Fitting a minibinder to a DOMON-like protein

A surface that mixes aromatic and aliphatic side chains with charges of both signs poses an awkward problem: a binder has to cover the greasy parts without stranding polar groups away from water. The strands and loops of this site, on a DOMON-like domain-containing protein from Pseudomonadota, presented such a surface to a 74-residue minibinder.

Target sequence: MRSDSVQLHIAPPGTKMVWRRLDGYAIEHGVIGPVESDLLAHYQWEGEPCSMYFFCIRCAGDEVCFDHATYESLFPLEVGKSVAFRRSIGQWEWINRINVIDTERLSLDFGEVDTFVLACETQGQNNPFHVKNDIWYAPSIGWNVQFRYQDSRGESYGWQAIEFIPPH

Starting binder: GEILLVDMNFGNGNRLVIYKEGDKFTYVLSKDGVVIFTDNRISKKDMMELLEFFFEDRYMDLKEYKAIMKIVKQ

Predicted complex (target, then binder):
Amino acid sequence: MRSDSVQLHIAPPGTKMVWRRLDGYAIEHGVIGPVESDLLAHYQWEGEPCSMYFFCIRCAGDEVCFDHATYESLFPLEVGKSVAFRRSIGQWEWINRINVIDTERLSLDFGEVDTFVLACETQGQNNPFHVKNDIWYAPSIGWNVQFRYQDSRGESYGWQAIEFIPPH
Amino acid sequence: GEILLVDMNFGNGNRLVIYKEGDKFTYVLSKDGVVIFTDNRISKKDMMELLEFFFEDRYMDLKEYKAIMKIVKQ
């Protein structure tokens, strides 16, 4: 088996994604926005800002919430790479961990796509909060094409891309 | 004294209460009467960052987040 490694590629602004709920029939729409210095990219889900479920970065709006140098060391992506960084707000502390755990070829409605599987976890250090968010990043597209979310409150859901529409 | 800015019950059983005293904020996020997160007399910056976290991690939805953030921002 050939070892795969890849630099981060983000699909151009204006790229549209159509998503289907993994456990149902719901269809929703996302649009990739401009890249900003403190986020990987803006993303809109059904016309609303959403950064949380894509690329394991958990910021909405303009706030810097991750160590850029630490995050960038994850690239080029290779199975087995991992990073961790802290987030502190008021008295509360979290550790975020991102592990490149696998590669997987997905058979999507628009074709077969090679992905890296990133396991993203946030664990409270002085609180019981825990989130696991696995994403399937497709280098050929420049975005994730599947994700699964679960947390310590019992929330669980997932979405898979069924259509990818580049800007003109 | 403290001024009550927000007392909102969310659809998922979470409740957020925010007080303001001068330029500082005190909040309590609870679920079914059990406190999950709380801080006393934190800065506006920290309060806004916590609201962002509460939205990111689904303690509140986008509509609720926008409404509360508007109140906190003045």

All structures and shifts in binding described here were calculated, and none was measured. Each candidate was compared with the parent sequence, meaning the leading design at that point, and every change was made in the binder.

The first candidate, F37S, was predicted to bind more weakly. In the binder's fourth strand, Phe37 had rested against the target's Trp92, Trp94 and Asn127. The variant could not be placed reliably, but a small polar serine probably could not replace a ring against two tryptophans. Phe37 stayed.

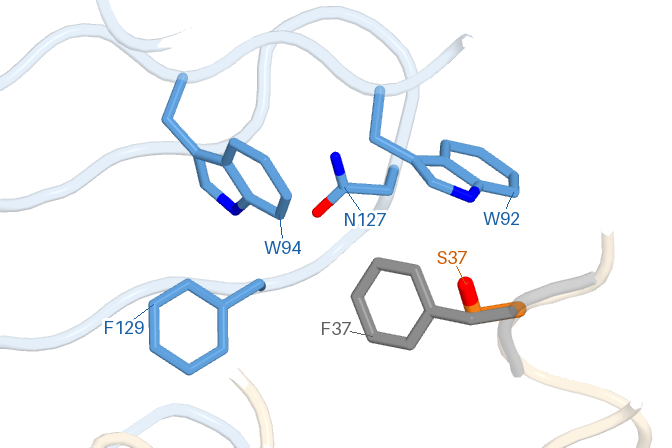
F37S, laid onto the parent's pose, with the old side chain gray, the new one orange and target Trp92, Trp94, Asn127 and Phe129 blue. The close-ups each come from a single predicted structure, whose polar contacts are dashed; the text follows the consensus of the predictions, so the two can differ.

Y27L, E56W, R58N and Y59I together were disfavored by the calculation and dropped. In the parent, Tyr27 hydrogen-bonded to target Trp92, Glu56 formed a salt bridge with target Arg87, Arg58 met target Tyr157, and Tyr59 lay against target Phe129 and Arg153. With four changes and no trustworthy model, the cause remained open.

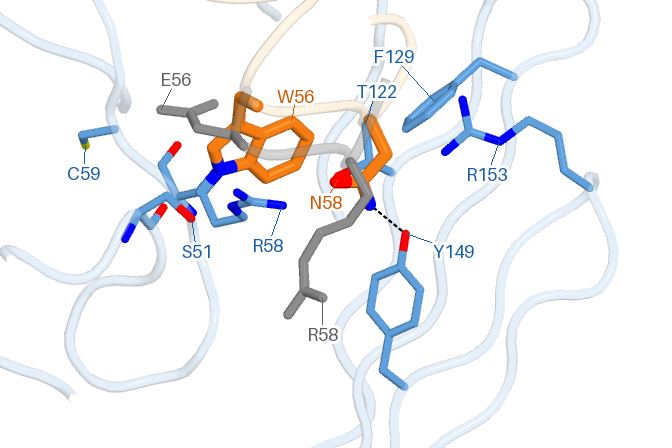
E56W and R58N, with target residues including Arg58, Cys59, Phe129 and Arg153.

E52W, in the first helix, was computed to be favorable. Glu52 had touched only Ala60 of the target, whereas tryptophan also reached Ser51 and Cys59 and hydrogen-bonded to the Cys59 backbone. Broader contact may have helped, as may removing an acid near target Glu63. This candidate became the parent sequence.

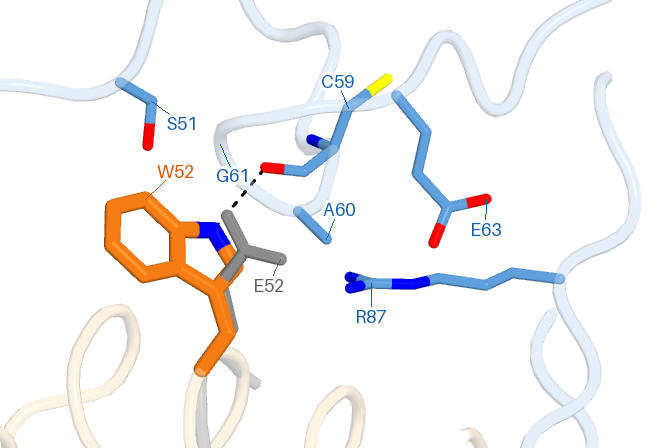
E52W beside target Ser51, Cys59, Ala60 and Glu63.

Pairing D39A with R58K gave a candidate predicted to bind much more weakly, and it was discarded. Binder Asp39 had lain against the target's Gly90 and Gln91, bonding to the latter's backbone, while the binder's loop residue Arg58 only grazed the target. That made the lost aspartate the likelier cause, although no dependable structure emerged to support the idea.

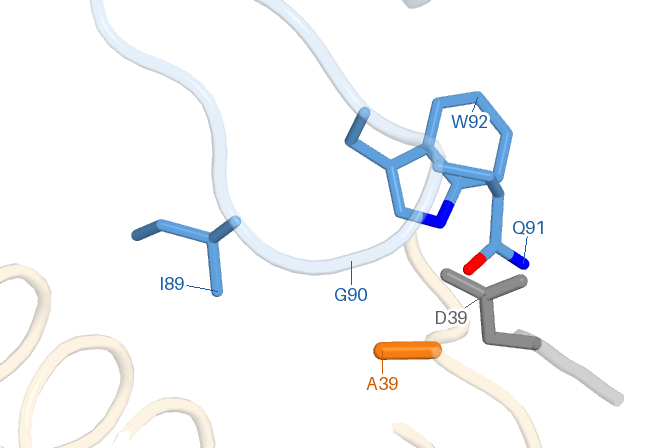
D39A beside target Ile89, Gly90, Gln91 and Trp92.

Y27A with K45Y was strongly disfavored by the calculation. The changes removed the third-strand tyrosine that bonded to target Trp92 and the first-helix lysine that paired with target Glu63. Either loss could have mattered, and the variant's placement was uncertain. Neither change was kept.

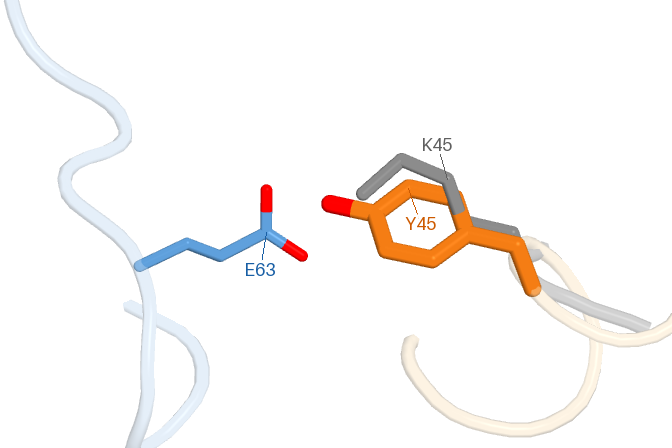
K45Y, laid onto the parent's pose, near target Glu63.

With D57H, the binder was predicted to bind much more tightly. Asp57, at the end of the first helix, had formed a salt bridge with target Arg58. Histidine gave that up, kept the contact with target Phe129 and the backbone hydrogen bond to target Arg153, and added a hydrogen bond to target Tyr149. A polar ring apparently suited these aromatic neighbors better than a carboxylate, which is costly to strip of water. His57 was carried forward.

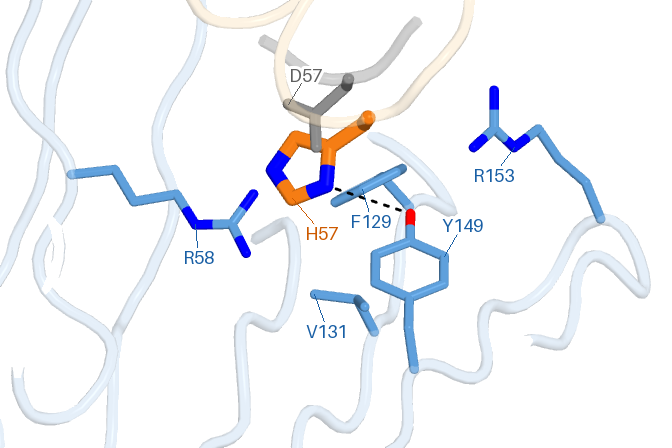
D57H among target Arg58, Phe129, Val131, Tyr149 and Arg153.

The combination of T38D and W52F was favored by the calculation. Asp38 preserved threonine's backbone hydrogen bonds to target Gln91 and Trp92 and added a side-chain bond to Gln91. Phe52, like the tryptophan in its parent, covered target Cys50, Cys59 and Ala60, but exchanged Ser51 for Arg58. Both changes entered the parent sequence, their separate contributions unknown.

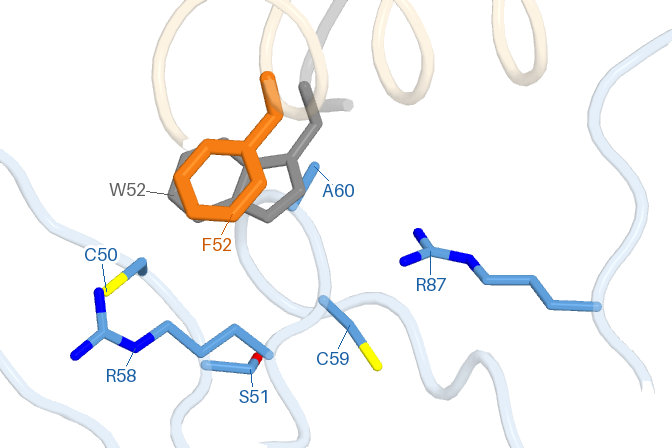
W52F with target Cys50, Ser51, Arg58, Cys59 and Ala60.

D39E was computed to be unfavorable. Glutamate retained the bond to the backbone of target Gln91 and gained one to Trp92. However, binder Asp38 lost its side-chain bond to Gln91 and its backbone bond to Trp92, and binder Asp46 left target Ile89. One extra methylene seemed enough to disturb the neighbors, so Asp39 remained.

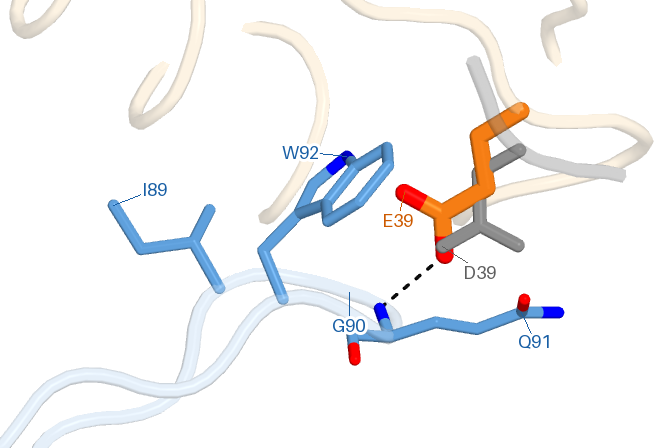
D39E alongside target Gly90, Gln91 and Trp92.

A candidate bearing I42T, K45I, F53H and L62H was predicted to bind far more weakly. Thr42 lost a marginal contact with target Gly90, Ile45 scarcely reached target Glu63, and His62 touched target Glu46 as well as Glu48. His53 still met target Trp94 and Phe129, though a more polar ring may have suited them poorly. No single change could be blamed, and all four were dropped.

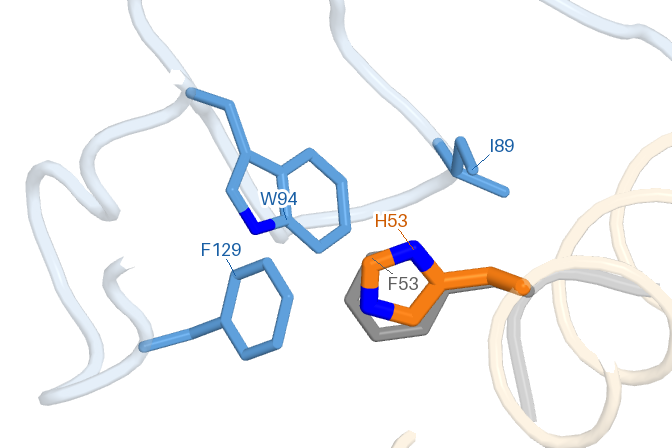
F53H with target Ile89, Trp94 and Phe129.

D38E plus D39A was computed to be highly unfavorable. Of the hydrogen bonds these two strand positions had made to target Gln91 and Trp92, only the one from the backbone of residue 38 to Gln91 survived, and Ala39 hardly touched the target. The strand's attachment had probably loosened. The parent sequence stood.

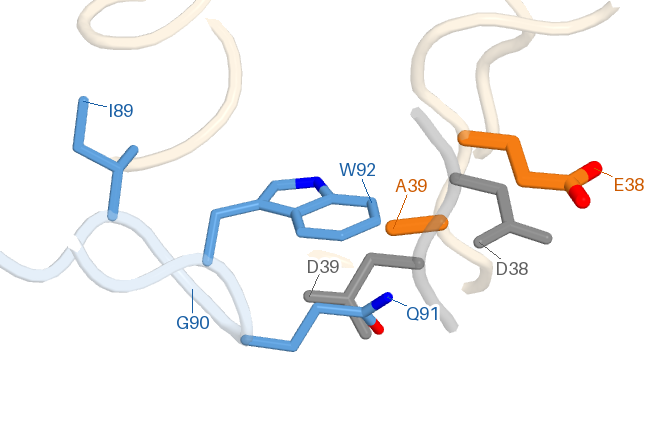
D38E and D39A next to target Gly90, Gln91 and Trp92.

D38T, F52Q, E56Q and H57Y were jointly favored by the calculation. Thr38 kept the strand's backbone bonds, and Gln52 traded some packing for a hydrogen bond to target Glu63. Where Glu56 had simply leaned on target Arg58, Gln56 also bonded to that residue's backbone and to target Arg87. Tyr57 gave up target Tyr149 but reached Val131 while staying on Phe129. Nearby, binder Phe53 gained contact with target Arg87 and Ile89. The gain could be credited only to the set, which was adopted whole.

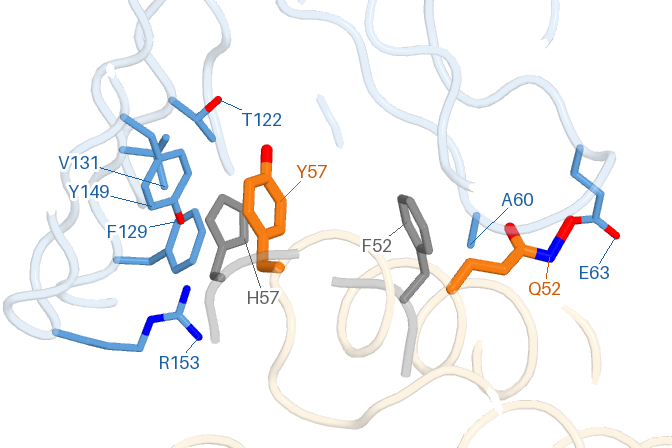
H57Y and F52Q, with target Ala60, Glu63, Phe129, Val131 and Tyr149.

T38F, D46E, E49Q and Q52R left predicted binding about the same. Phe38 added packing against target Trp92, and Arg52 swapped target Ala60 and Glu63 for a salt bridge with Asp62. Meanwhile Glu46 lacked aspartate's bond to the backbone of target Gly90, and Gln49 lacked glutamate's salt bridge with target Arg87. Gains and losses may have canceled, and the parent was retained.

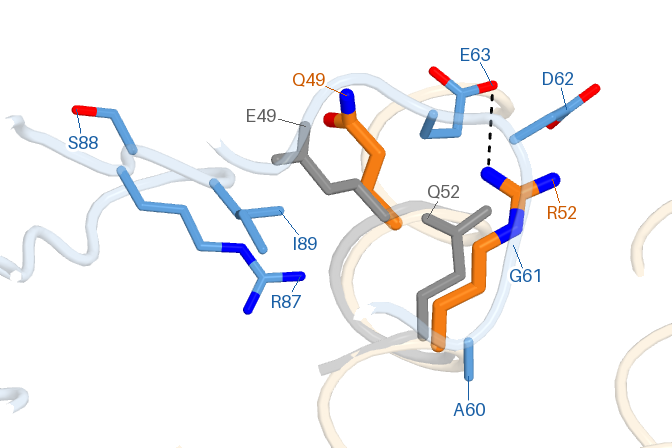
Q52R and E49Q near target Asp62, Glu63, Arg87 and Ile89.

For D46Y, the prediction was weaker binding. Tyrosine lay against target Ile89 and Gly90 in place of the hydrogen bond to the Gly90 backbone. Binder Thr38, Glu49 and Phe53 also lost interactions with target Trp92, Arg87 and Ile89, respectively, suggesting that the bulky ring unsettled its surroundings. Asp46 was kept.

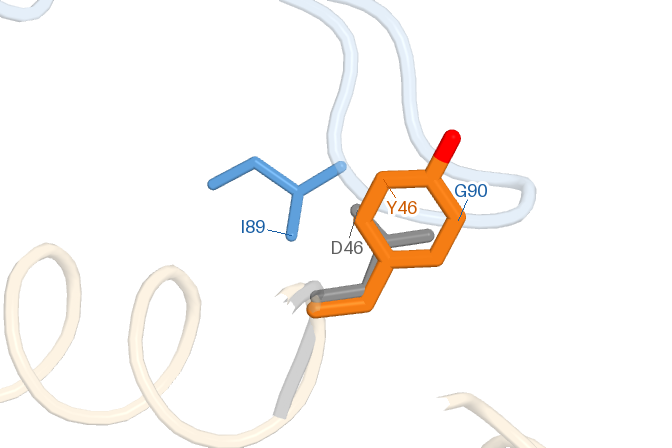
D46Y beside target Ile89 and Gly90.

Y27F, I42Y, F55L and Q56I together were heavily disfavored by the calculation. Phe27 had no hydroxyl to offer target Trp92, and Ile56 could not make glutamine's bonds to target Arg58 and Arg87. Tyr42 gained a bond to the backbone of target Ile89, and residue 55 moved from target Ala60 to Trp45. Because the whole binder shifted, these new contacts may have reflected displacement more than fit. None of the changes was retained.

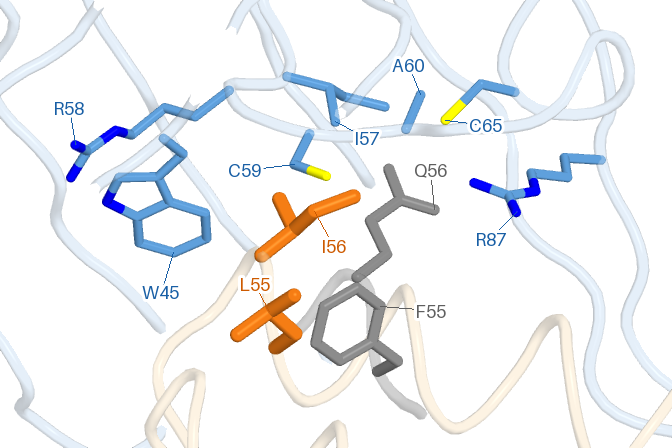
Q56I and F55L, with target Trp45, Ile57, Arg58, Ala60 and Arg87.

The F53R candidate was predicted to bind much more weakly. Phe53 had nestled among the target's Arg87, Ile89, Trp94 and Phe129. Arginine kept only the Trp94 packing and brought its positive charge close to Arg87, while the binder moved and its Gln56 lost the bond to that residue. Repulsion and lost hydrophobic contact probably both contributed, and Phe53 stayed.

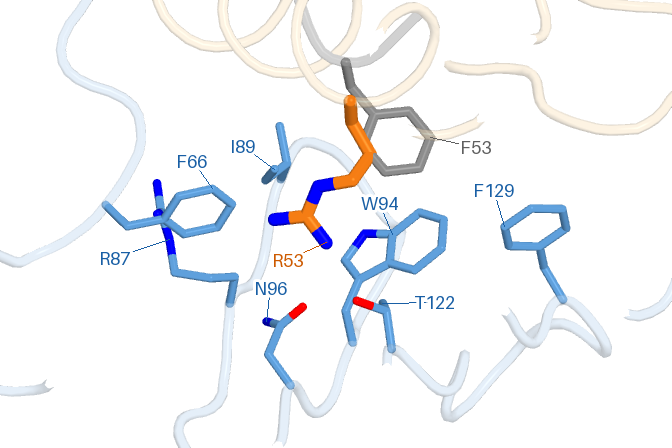
F53R among target Arg87, Ile89, Trp94 and Phe129.

L50V was computed to be roughly neutral. Valine touched target Ile89 as leucine had, so either aliphatic side chain seemed adequate. Binder Asp46 and Glu49 lost their links to target Gly90 and Arg87, and the contacts did not explain why this cost so little. Leu50 remained.

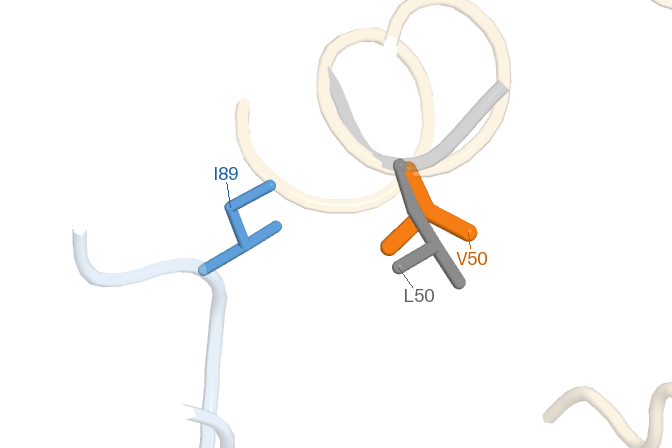
L50V next to target Ile89.

The best design overall was the candidate made by D38T, F52Q, E56Q and H57Y. Its net changes from the start were E52Q, E56Q and D57Y, and it was predicted to bind far more tightly than the starting binder, through a confidently modeled interface.

Final binder: GEILLVDMNFGNGNRLVIYKEGDKFTYVLSKDGVVIFTDNRISKKDMMELLQFFFQYRYMDLKEYKAIMKIVKQ

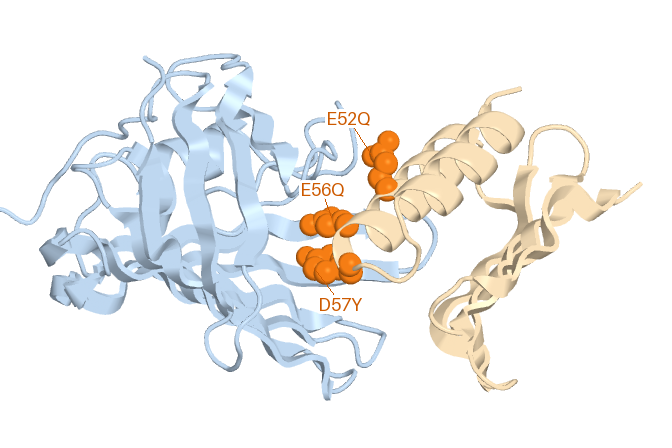
The final complex, with the target pale blue, the binder pale orange and side chains that differ from the start as orange spheres.

The predictions favored an aromatic center, with binder Phe37 and Phe53 covering the target patch formed by Ile89, Trp92, Trp94 and Phe129, and leucine or valine alongside at position 50. At binder position 57 they preferred a polar ring, histidine or tyrosine, to the starting aspartate. Around this center, the favored binder offered hydrogen bonds from Tyr27, the backbone of residue 38 and the short Asp39 and Asp46 to the target's Gly90 to Trp92 stretch. Neutral glutamines at 52 and 56 met the target's charged residues, although these, like Tyr27, were tested only alongside other changes. The calculations argued against a small polar residue at 37, a positive charge at 53, a bulky ring at 46, and lengthening or, less certainly, trimming Asp39.